The binder covered a largely β-strand face of a DUF2622 domain-containing protein from Morganellaceae, a nonpolar patch bordered by charged side chains. The starting design, a minibinder of 83 residues, laid two helices across this surface. All structures and outcomes described here were predicted by a model, and none was measured.

Target sequence: MVRYMVRVELHGAESNEYEKLHESMESIGLYKTLLSDTRRPLKLPQGTYQGESNLSAKELCFKVLKVASPLSKGSPSIIACALAGDWEAWLSFADR

Starting binder sequence: MEEPEDKAIQEMIEIIANFLESVEHDESKEGKQEDAIEFMLEVAESLLEYAEENGDRKNAEELRRVLEELRAALEKIRRRRRQ

Predicted structure:
Amino acid sequence: MVRYMVRVELHGAESNEYEKLHESMESIGLYKTLLSDTRRPLKLPQGTYQGESNLSAKELCFKVLKVASPLSKGSPSIIACALAGDWEAWLSFADR
Amino acid sequence: MEEPEDKAIQEMIEIIANFLESVEHDESKEGKQEDAIEFMLEVAESLLEYAEENGDRKNAEELRRVLEELRAALEKIRRRRRQ
Repeated sequence: MVRYMVRVELHGAESNEYEKLHESMESIGLYKTLLSDTRRPLKLPQGTYQGESNLSAKELCFKVLKVASPLSKGSPSIIACALAGDWEAWLSFADR
Repeated sequence: MEEPEDKAIQEMIEIIANFLESVEHDESKEGKQEDAIEFMLEVAESLLEYAEENGDRKNAEELRRVLEELRAALEKIRRRRRQ
């Protein structure tokens, strides 16, 4: 299992689409909150996730692309970064 | 006592730092480097705001350093692409 940070930007999306993204990311083991037994939950910035995966950054990025694409108006922007430095990105900026 | 959230933020900082080392030397992704660094800057800025709001001075200090490194790397990449 490898620790990952994943950031997703959905284009033309609002809170509802990001709520659906959160649920889909949980199905891949990625969470927008830090797991904590403290008295207050920690929320990562919108579109930012963390978790563990046996996939490579390229494989994880494509898996995230599959779940994010239906929620985005056009191709989403995605970066997946493993703790050890493996990374992959699928980048699409709305103004380019 | 170590808090789970402190540990998780420290891991994200380490991930960003390791990303920076990889992105500067990864010629196979050269066309993506500038955009990836810009995207990571947004992530690091968001984490810094979070650390500052929670009084996490240790992680905030590290995030400020990582942000400086990300900005320097971005400027270096932009210089190369202008040539």

On the binder's first helix, M12, I15 and F19 rested on a strip formed by target M5, I79, C81, L83 and W87. The second helix contributed A36, F39, M40 and V43. Around them, binder E11, K32 and E42 formed salt bridges with target R3, E88 and R7, respectively. Each step applied swaps to the parent sequence, the best binder up to that point.

## Step 1

With D35->R/A36->G/M40->K/Y50->F, the binder was predicted to rank far below the parent sequence. The model could not place it reliably, so its contacts were unknown. M40 had lain against target M5, and putting a charge on that nonpolar surface was one plausible cause among the four swaps.

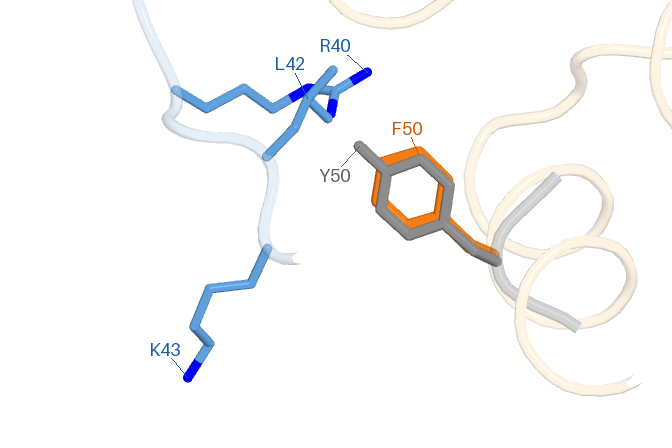
Y50->F overlaid on the parent pose near target R40, L42 and K43, with the old side chain gray, the new one orange and target residues blue. Here and below, any dashes link polar atoms that lie close in one sampled model; the text follows the consensus of the predictions, so the two can differ.

## Step 2

E3->D/P4->I/F19->W/K32->L seemed, in the prediction, to hurt binding. The larger ring at position 19 kept target C81 and W87 but lost I79. L32 touched target L91 in place of lysine's bonds to E88 and the A89 backbone. Neither D3 nor I4 engaged the target consistently.

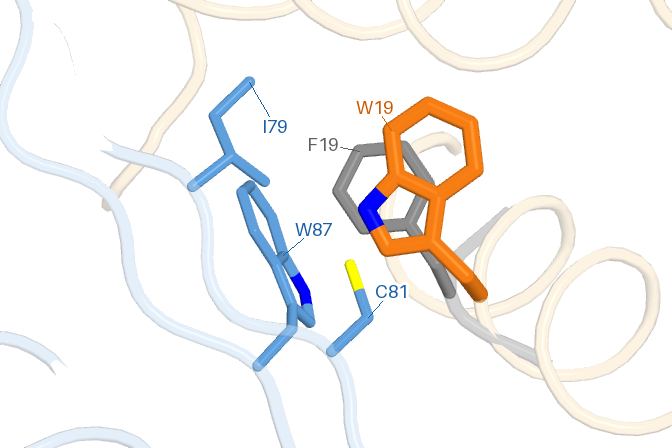
F19->W beside target I79, C81 and W87.

## Step 3

For E5->K/L47->S, predicted affinity stayed level. Both positions only grazed the target before and after, which probably explained why a charge reversal and a smaller, polar side chain were tolerated. The parent sequence was retained.

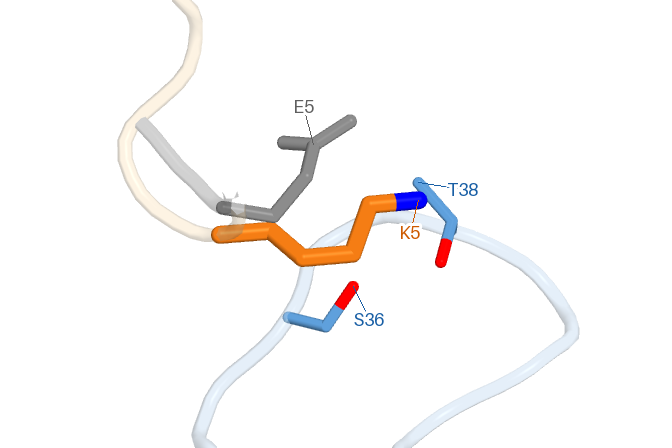
E5->K near target S36 and T38, with the old binder overlaid on the new pose.

## Step 4

By the model's reckoning, K7->R/S46->T/Y50->F/N54->E made a stronger binder, which became the parent sequence. E54 formed a salt bridge with target R40, which asparagine had only brushed. F50 kept target L42 and also lay against R40, while T46 stayed on target P45 and binder R7 made no lasting contact. Better pairing around target R40 may have driven the gain, though no swap was tested alone.

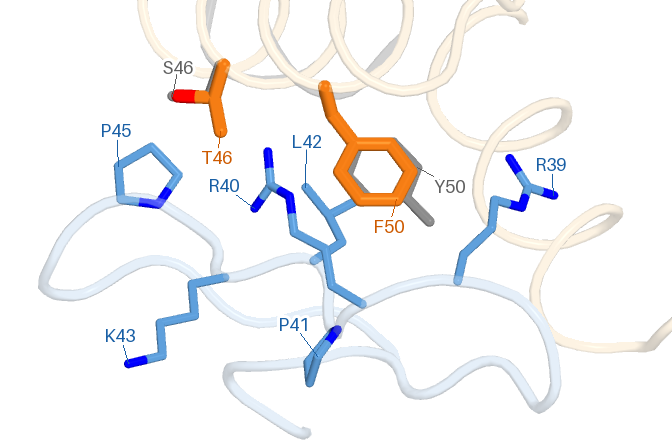
Y50->F and S46->T near target R40, L42 and P45, with the old binder overlaid on the new pose.

## Step 5

Predicted binding after F19->K/A36->L/F39->E/L47->W was much worse than that of the parent sequence, and no reliable pose emerged. F19 and A36 had rested on target W87, and F39 had spanned target M5, V6, R7, T48, I79 and C81. Replacing two central rings with charges likely removed much of the hydrophobic contact.

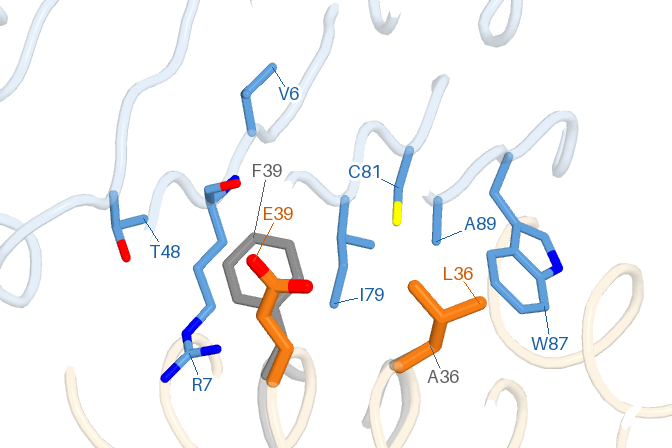
F39->E and A36->L overlaid on the parent pose near target R7, I79, C81 and W87.

## Step 6

With E14->S/I15->V/F19->H/E42->Q, the modelled binder ranked well below the parent sequence. The shorter V15 lost target R3, Y4 and A82, and S14 nearly let go of L83. H19 put a more polar ring against target C81 and W87, while Q42 reduced the salt bridge with target R7 to a hydrogen bond. These losses may have added up.

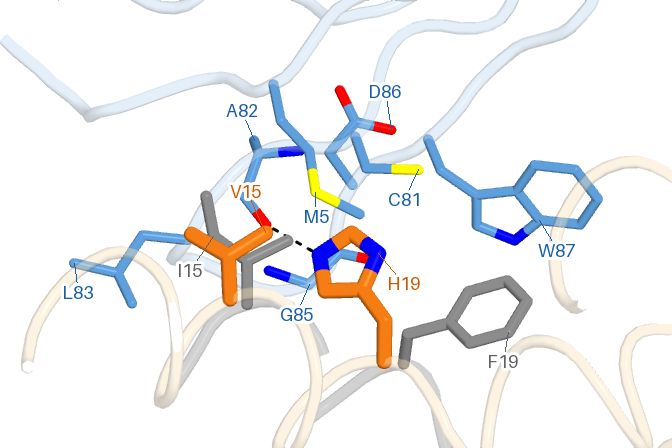
I15->V and F19->H beside target M5, C81, L83 and W87.

## Step 7

E5->S/E14->Q/M40->K/T46->K appeared to hurt predicted binding severely, leaving the pose unresolved. The original residues had touched target L35, L83, M5 with C81, and P45, respectively. Lysine at position 40 again accompanied a large loss, consistent with the cost of burying a charge, though it was never tested alone.

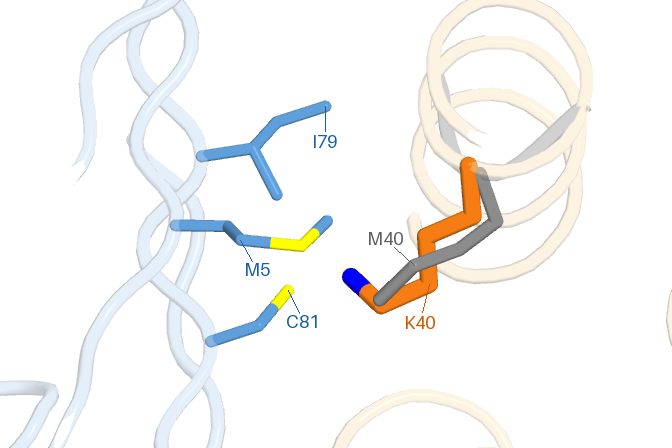
M40->K overlaid on the parent pose near target M5, I79 and C81.

## Step 8

For F39->L/F50->N, computed affinity fell. L39 packed against only target I79, with a backbone hydrogen bond to target R7, where the ring had covered a broad patch. N50 left target R40 and bonded to the K43 backbone. The new hydrogen bonds apparently did not repay the lost aromatic packing.

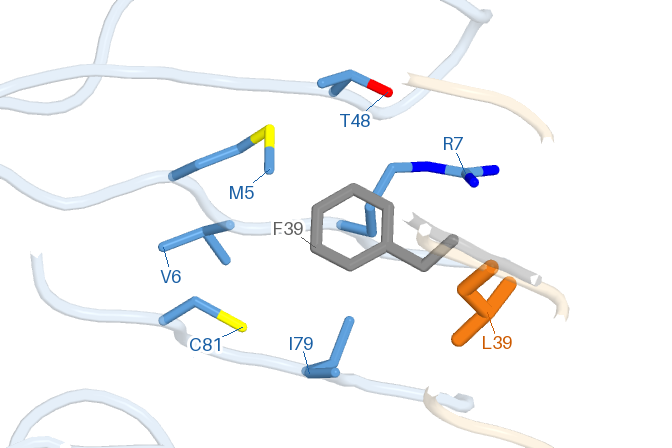
F39->L beside target M5, R7, T48, I79 and C81.

## Step 9

The model rated E14->D/A36->G/E53->A/E54->D as good a binder as the parent sequence, which was kept. D14 and G36 loosened their hold on target L83 and W87. A53 gave up a salt bridge with target R40, but D54 preserved its own, suggesting that one acidic partner could suffice.

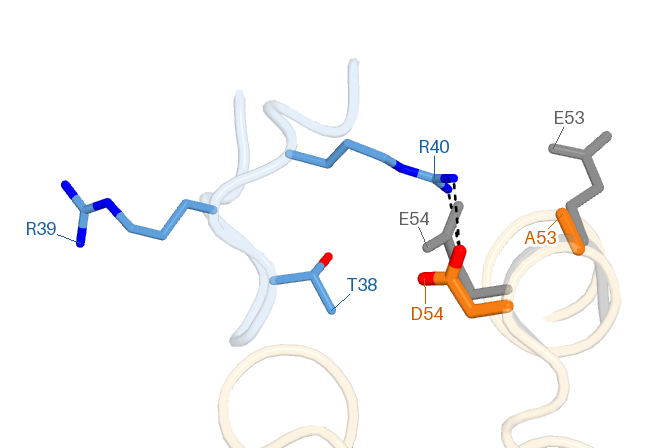
E54->D and E53->A near target T38, R39 and R40.

## Step 10

Predicted binding after K32->A/D35->A was better, and this variant became the parent sequence. A32 stayed against target W87 and L91 while surrendering the E88 salt bridge and the hydrogen bond to the A89 backbone. A35 lay loosely near target I79, L91 and D95. The contacts did not clearly explain the gain, although alanine favors helices and might have spared the cost of shielding charges from water.

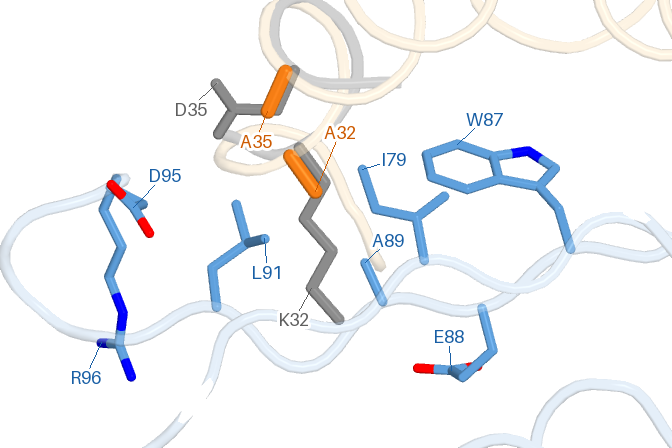
K32->A and D35->A near target I79, W87, E88, L91 and D95.

## Step 11

With E14->D/N18->R/E42->K/R81->M, the binder was expected to rank below the parent sequence. K42 faced target R7 with a like charge where glutamate had formed a salt bridge, a plausible penalty. R18 lost asparagine's hydrogen bond to the target L83 backbone, D14 scarcely reached L83, and M81 had no stable contact.

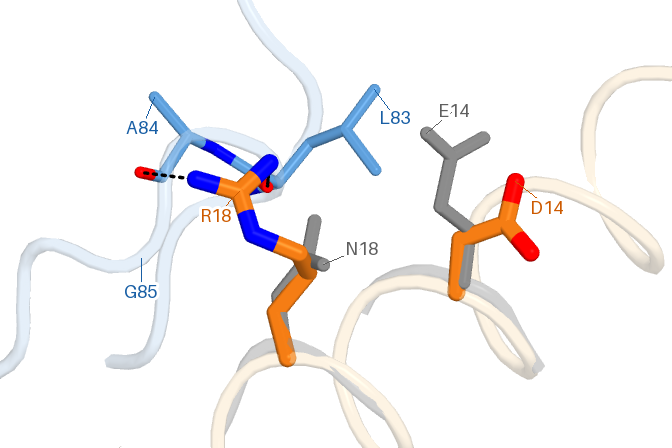
N18->R and E14->D near target L83, A84 and G85.

## Step 12

F19->L/E42->D seemed to weaken modelled binding. Both new residues kept their partners, L19 on target C81 and W87, and D42 on target R7 and P45. Binder A36 and M40, however, lost target I79 and C81. The smaller side chains may have subtly altered the fit.

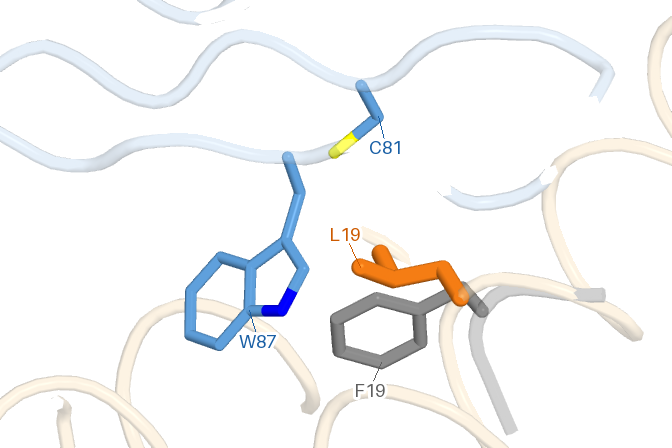
F19->L beside target C81 and W87.

## Step 13

For E11->S/A32->Y/F50->Q/R81->N, predicted affinity dropped. S11 lost the salt bridge with target R3. Q50 exchanged packing on target S36 and R40 for hydrogen bonds to the P41 and K43 backbone, and binder E53 lost its R40 salt bridge. These losses probably outweighed Y32's added contact with target A89, while N81 stayed clear of the target.

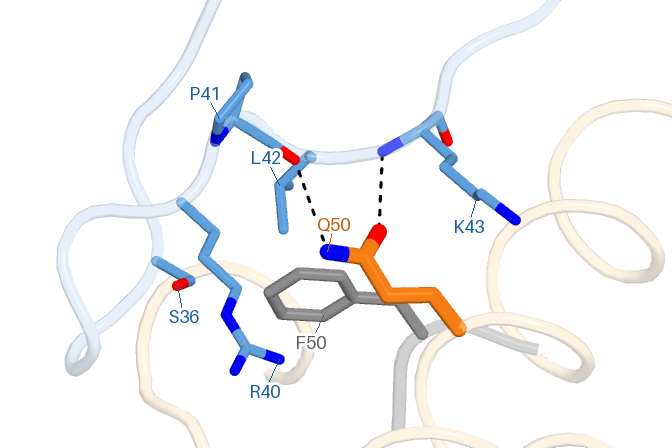
F50->Q near target S36, R40, P41, L42 and K43.

## Step 14

By the model's estimate, F19->L/F39->W was a weaker binder than the parent sequence. W39 kept all of phenylalanine's partners and added target C81 and a hydrogen bond to T48, but binder I15 and I16 lost target C81 and M5. The larger ring may have displaced the first helix, or L19, shared with step 12, may have been responsible.

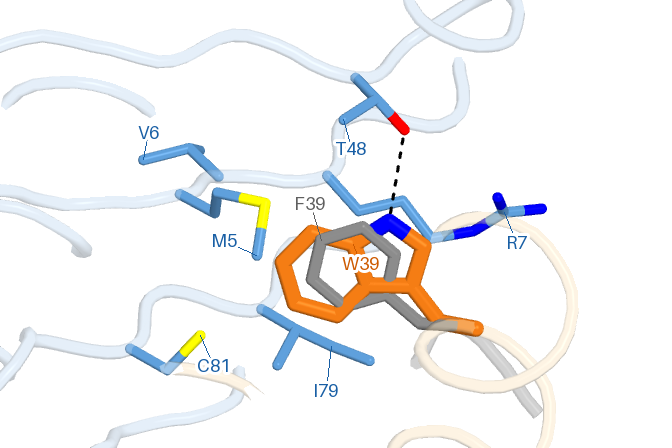
F39->W beside target M5, R7, T48, I79 and C81.

## Step 15

Computed binding after E14->G/A32->G/F39->L/R81->L was far worse than that of the parent sequence. L39 lost target M5, V6 and T48, the glycines scarcely reached target L83, W87 and L91, and L81 made no lasting contact. Two helix-destabilizing glycines likely compounded the thinner packing.

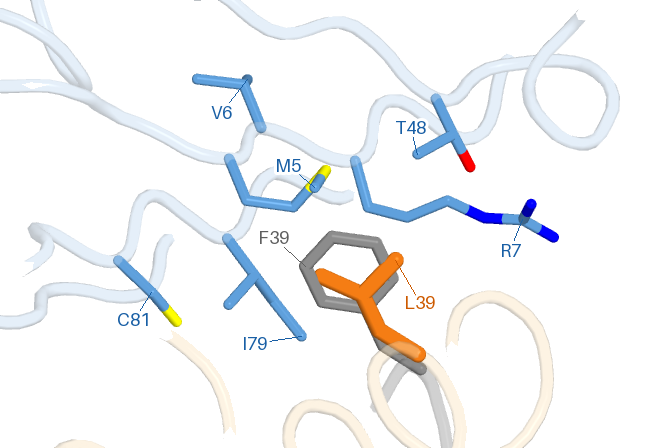
F39->L beside target M5, V6, R7, T48 and I79.

## Step 16

With F19->E/A36->R/E42->R/E53->A, the binder was predicted to rank far below the parent sequence, and could not be placed with confidence. Charges replaced two nonpolar residues that had lain on target W87, and the acids paired with target R7 and R40 were removed. E53->A had been tolerated in step 9, making the other three swaps likelier causes.

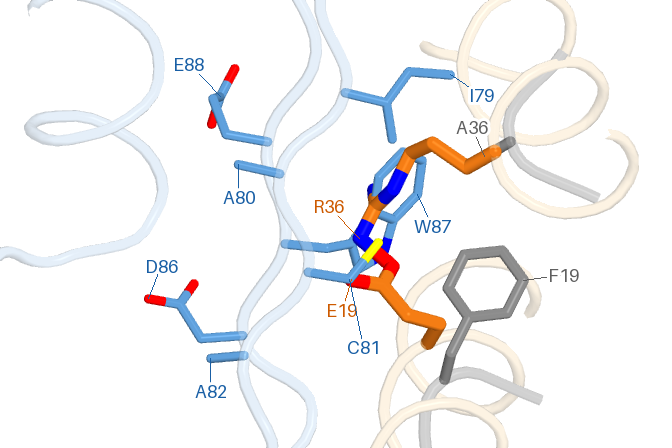
F19->E and A36->R overlaid on the parent pose near target I79, C81 and W87.

## Step 17

D26->N/F50->R looked neutral for predicted binding and was not carried forward. Position 26 was peripheral throughout. R50 still lay on target R40 and L42 and bonded to the R40 and P41 backbone. Those contacts, with new salt bridges from binder E54 and D56 to target R39, may have offset repulsion between the arginines.

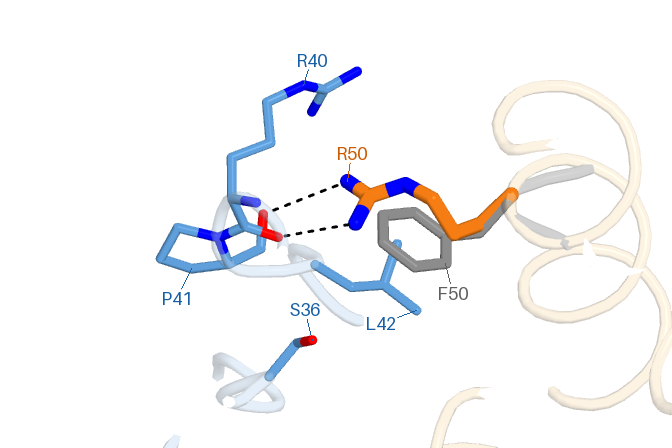
F50->R near target S36, R40, P41 and L42.

## Step 18

For R7->H/K29->R, modelled affinity held level, and the parent sequence stood. H7 added packing and a hydrogen bond at target D37. R29 traded lysine's packing and its bond to the target W87 backbone for a salt bridge with E88. These edge positions seemed to accept alternative polar contacts.

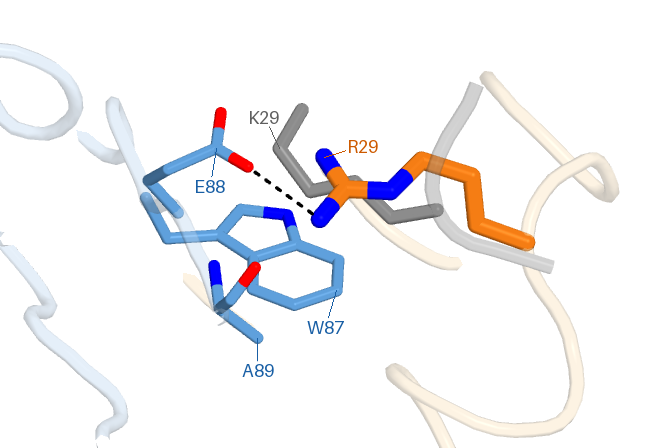
K29->R near target W87, E88 and A89.

## Step 19

The model judged A8->L/E11->Y/A35->G/A36->L a much weaker binder than the parent sequence. L8 added target L35, but Y11 abandoned the R3 salt bridge for L83, and G35 lost its faint contacts. L36 touched the same target I79 and W87 as alanine, while binder K29 lost its bond to the W87 backbone, hinting that extra bulk pushed the surfaces apart.

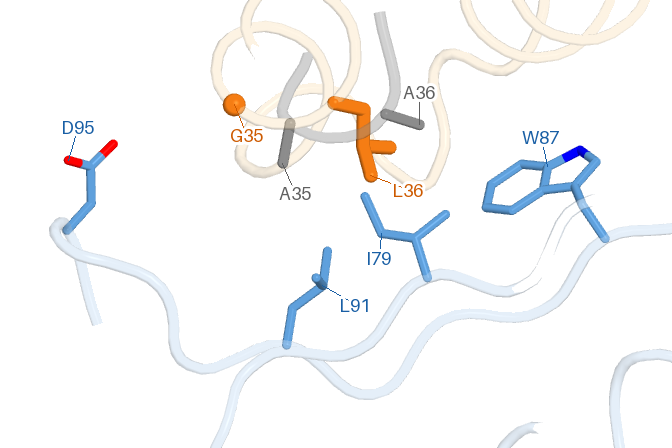
A36->L and A35->G near target I79, W87, L91 and D95.

## Resulting design

The best design came from step 10 and carried K7->R/K32->A/D35->A/S46->T/Y50->F/N54->E. It was predicted to bind better than the starting design, with a confidently modelled interface.

Final binder sequence: MEEPEDRAIQEMIEIIANFLESVEHDESKEGAQEAAIEFMLEVAETLLEFAEEEGDRKNAEELRRVLEELRAALEKIRRRRRQ

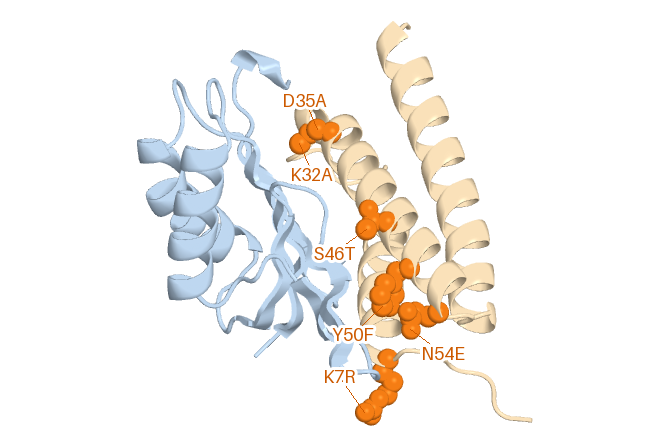
The final complex, with the target pale blue, the binder pale orange and side chains differing from the start as orange spheres.

The predictions favored a close-fitting hydrophobic center, with binder I15, F19, F39 and M40 covering target M5, I79, C81, L83 and W87. Every variant that replaced either phenylalanine fared worse. Small residues suited position 36, and the alanine pair at 32 and 35 was preferred to the original charges. At the rim, the model favored acids at binder 11, 42 and 54, facing target R3, R7 and R40, and phenylalanine or arginine at 50 against target L42.

Charges in the center, bulk at 36, a positive residue facing target R7 and multiple helical glycines all accompanied weaker predicted binding. Because swaps always came in groups, these preferences remained inferences.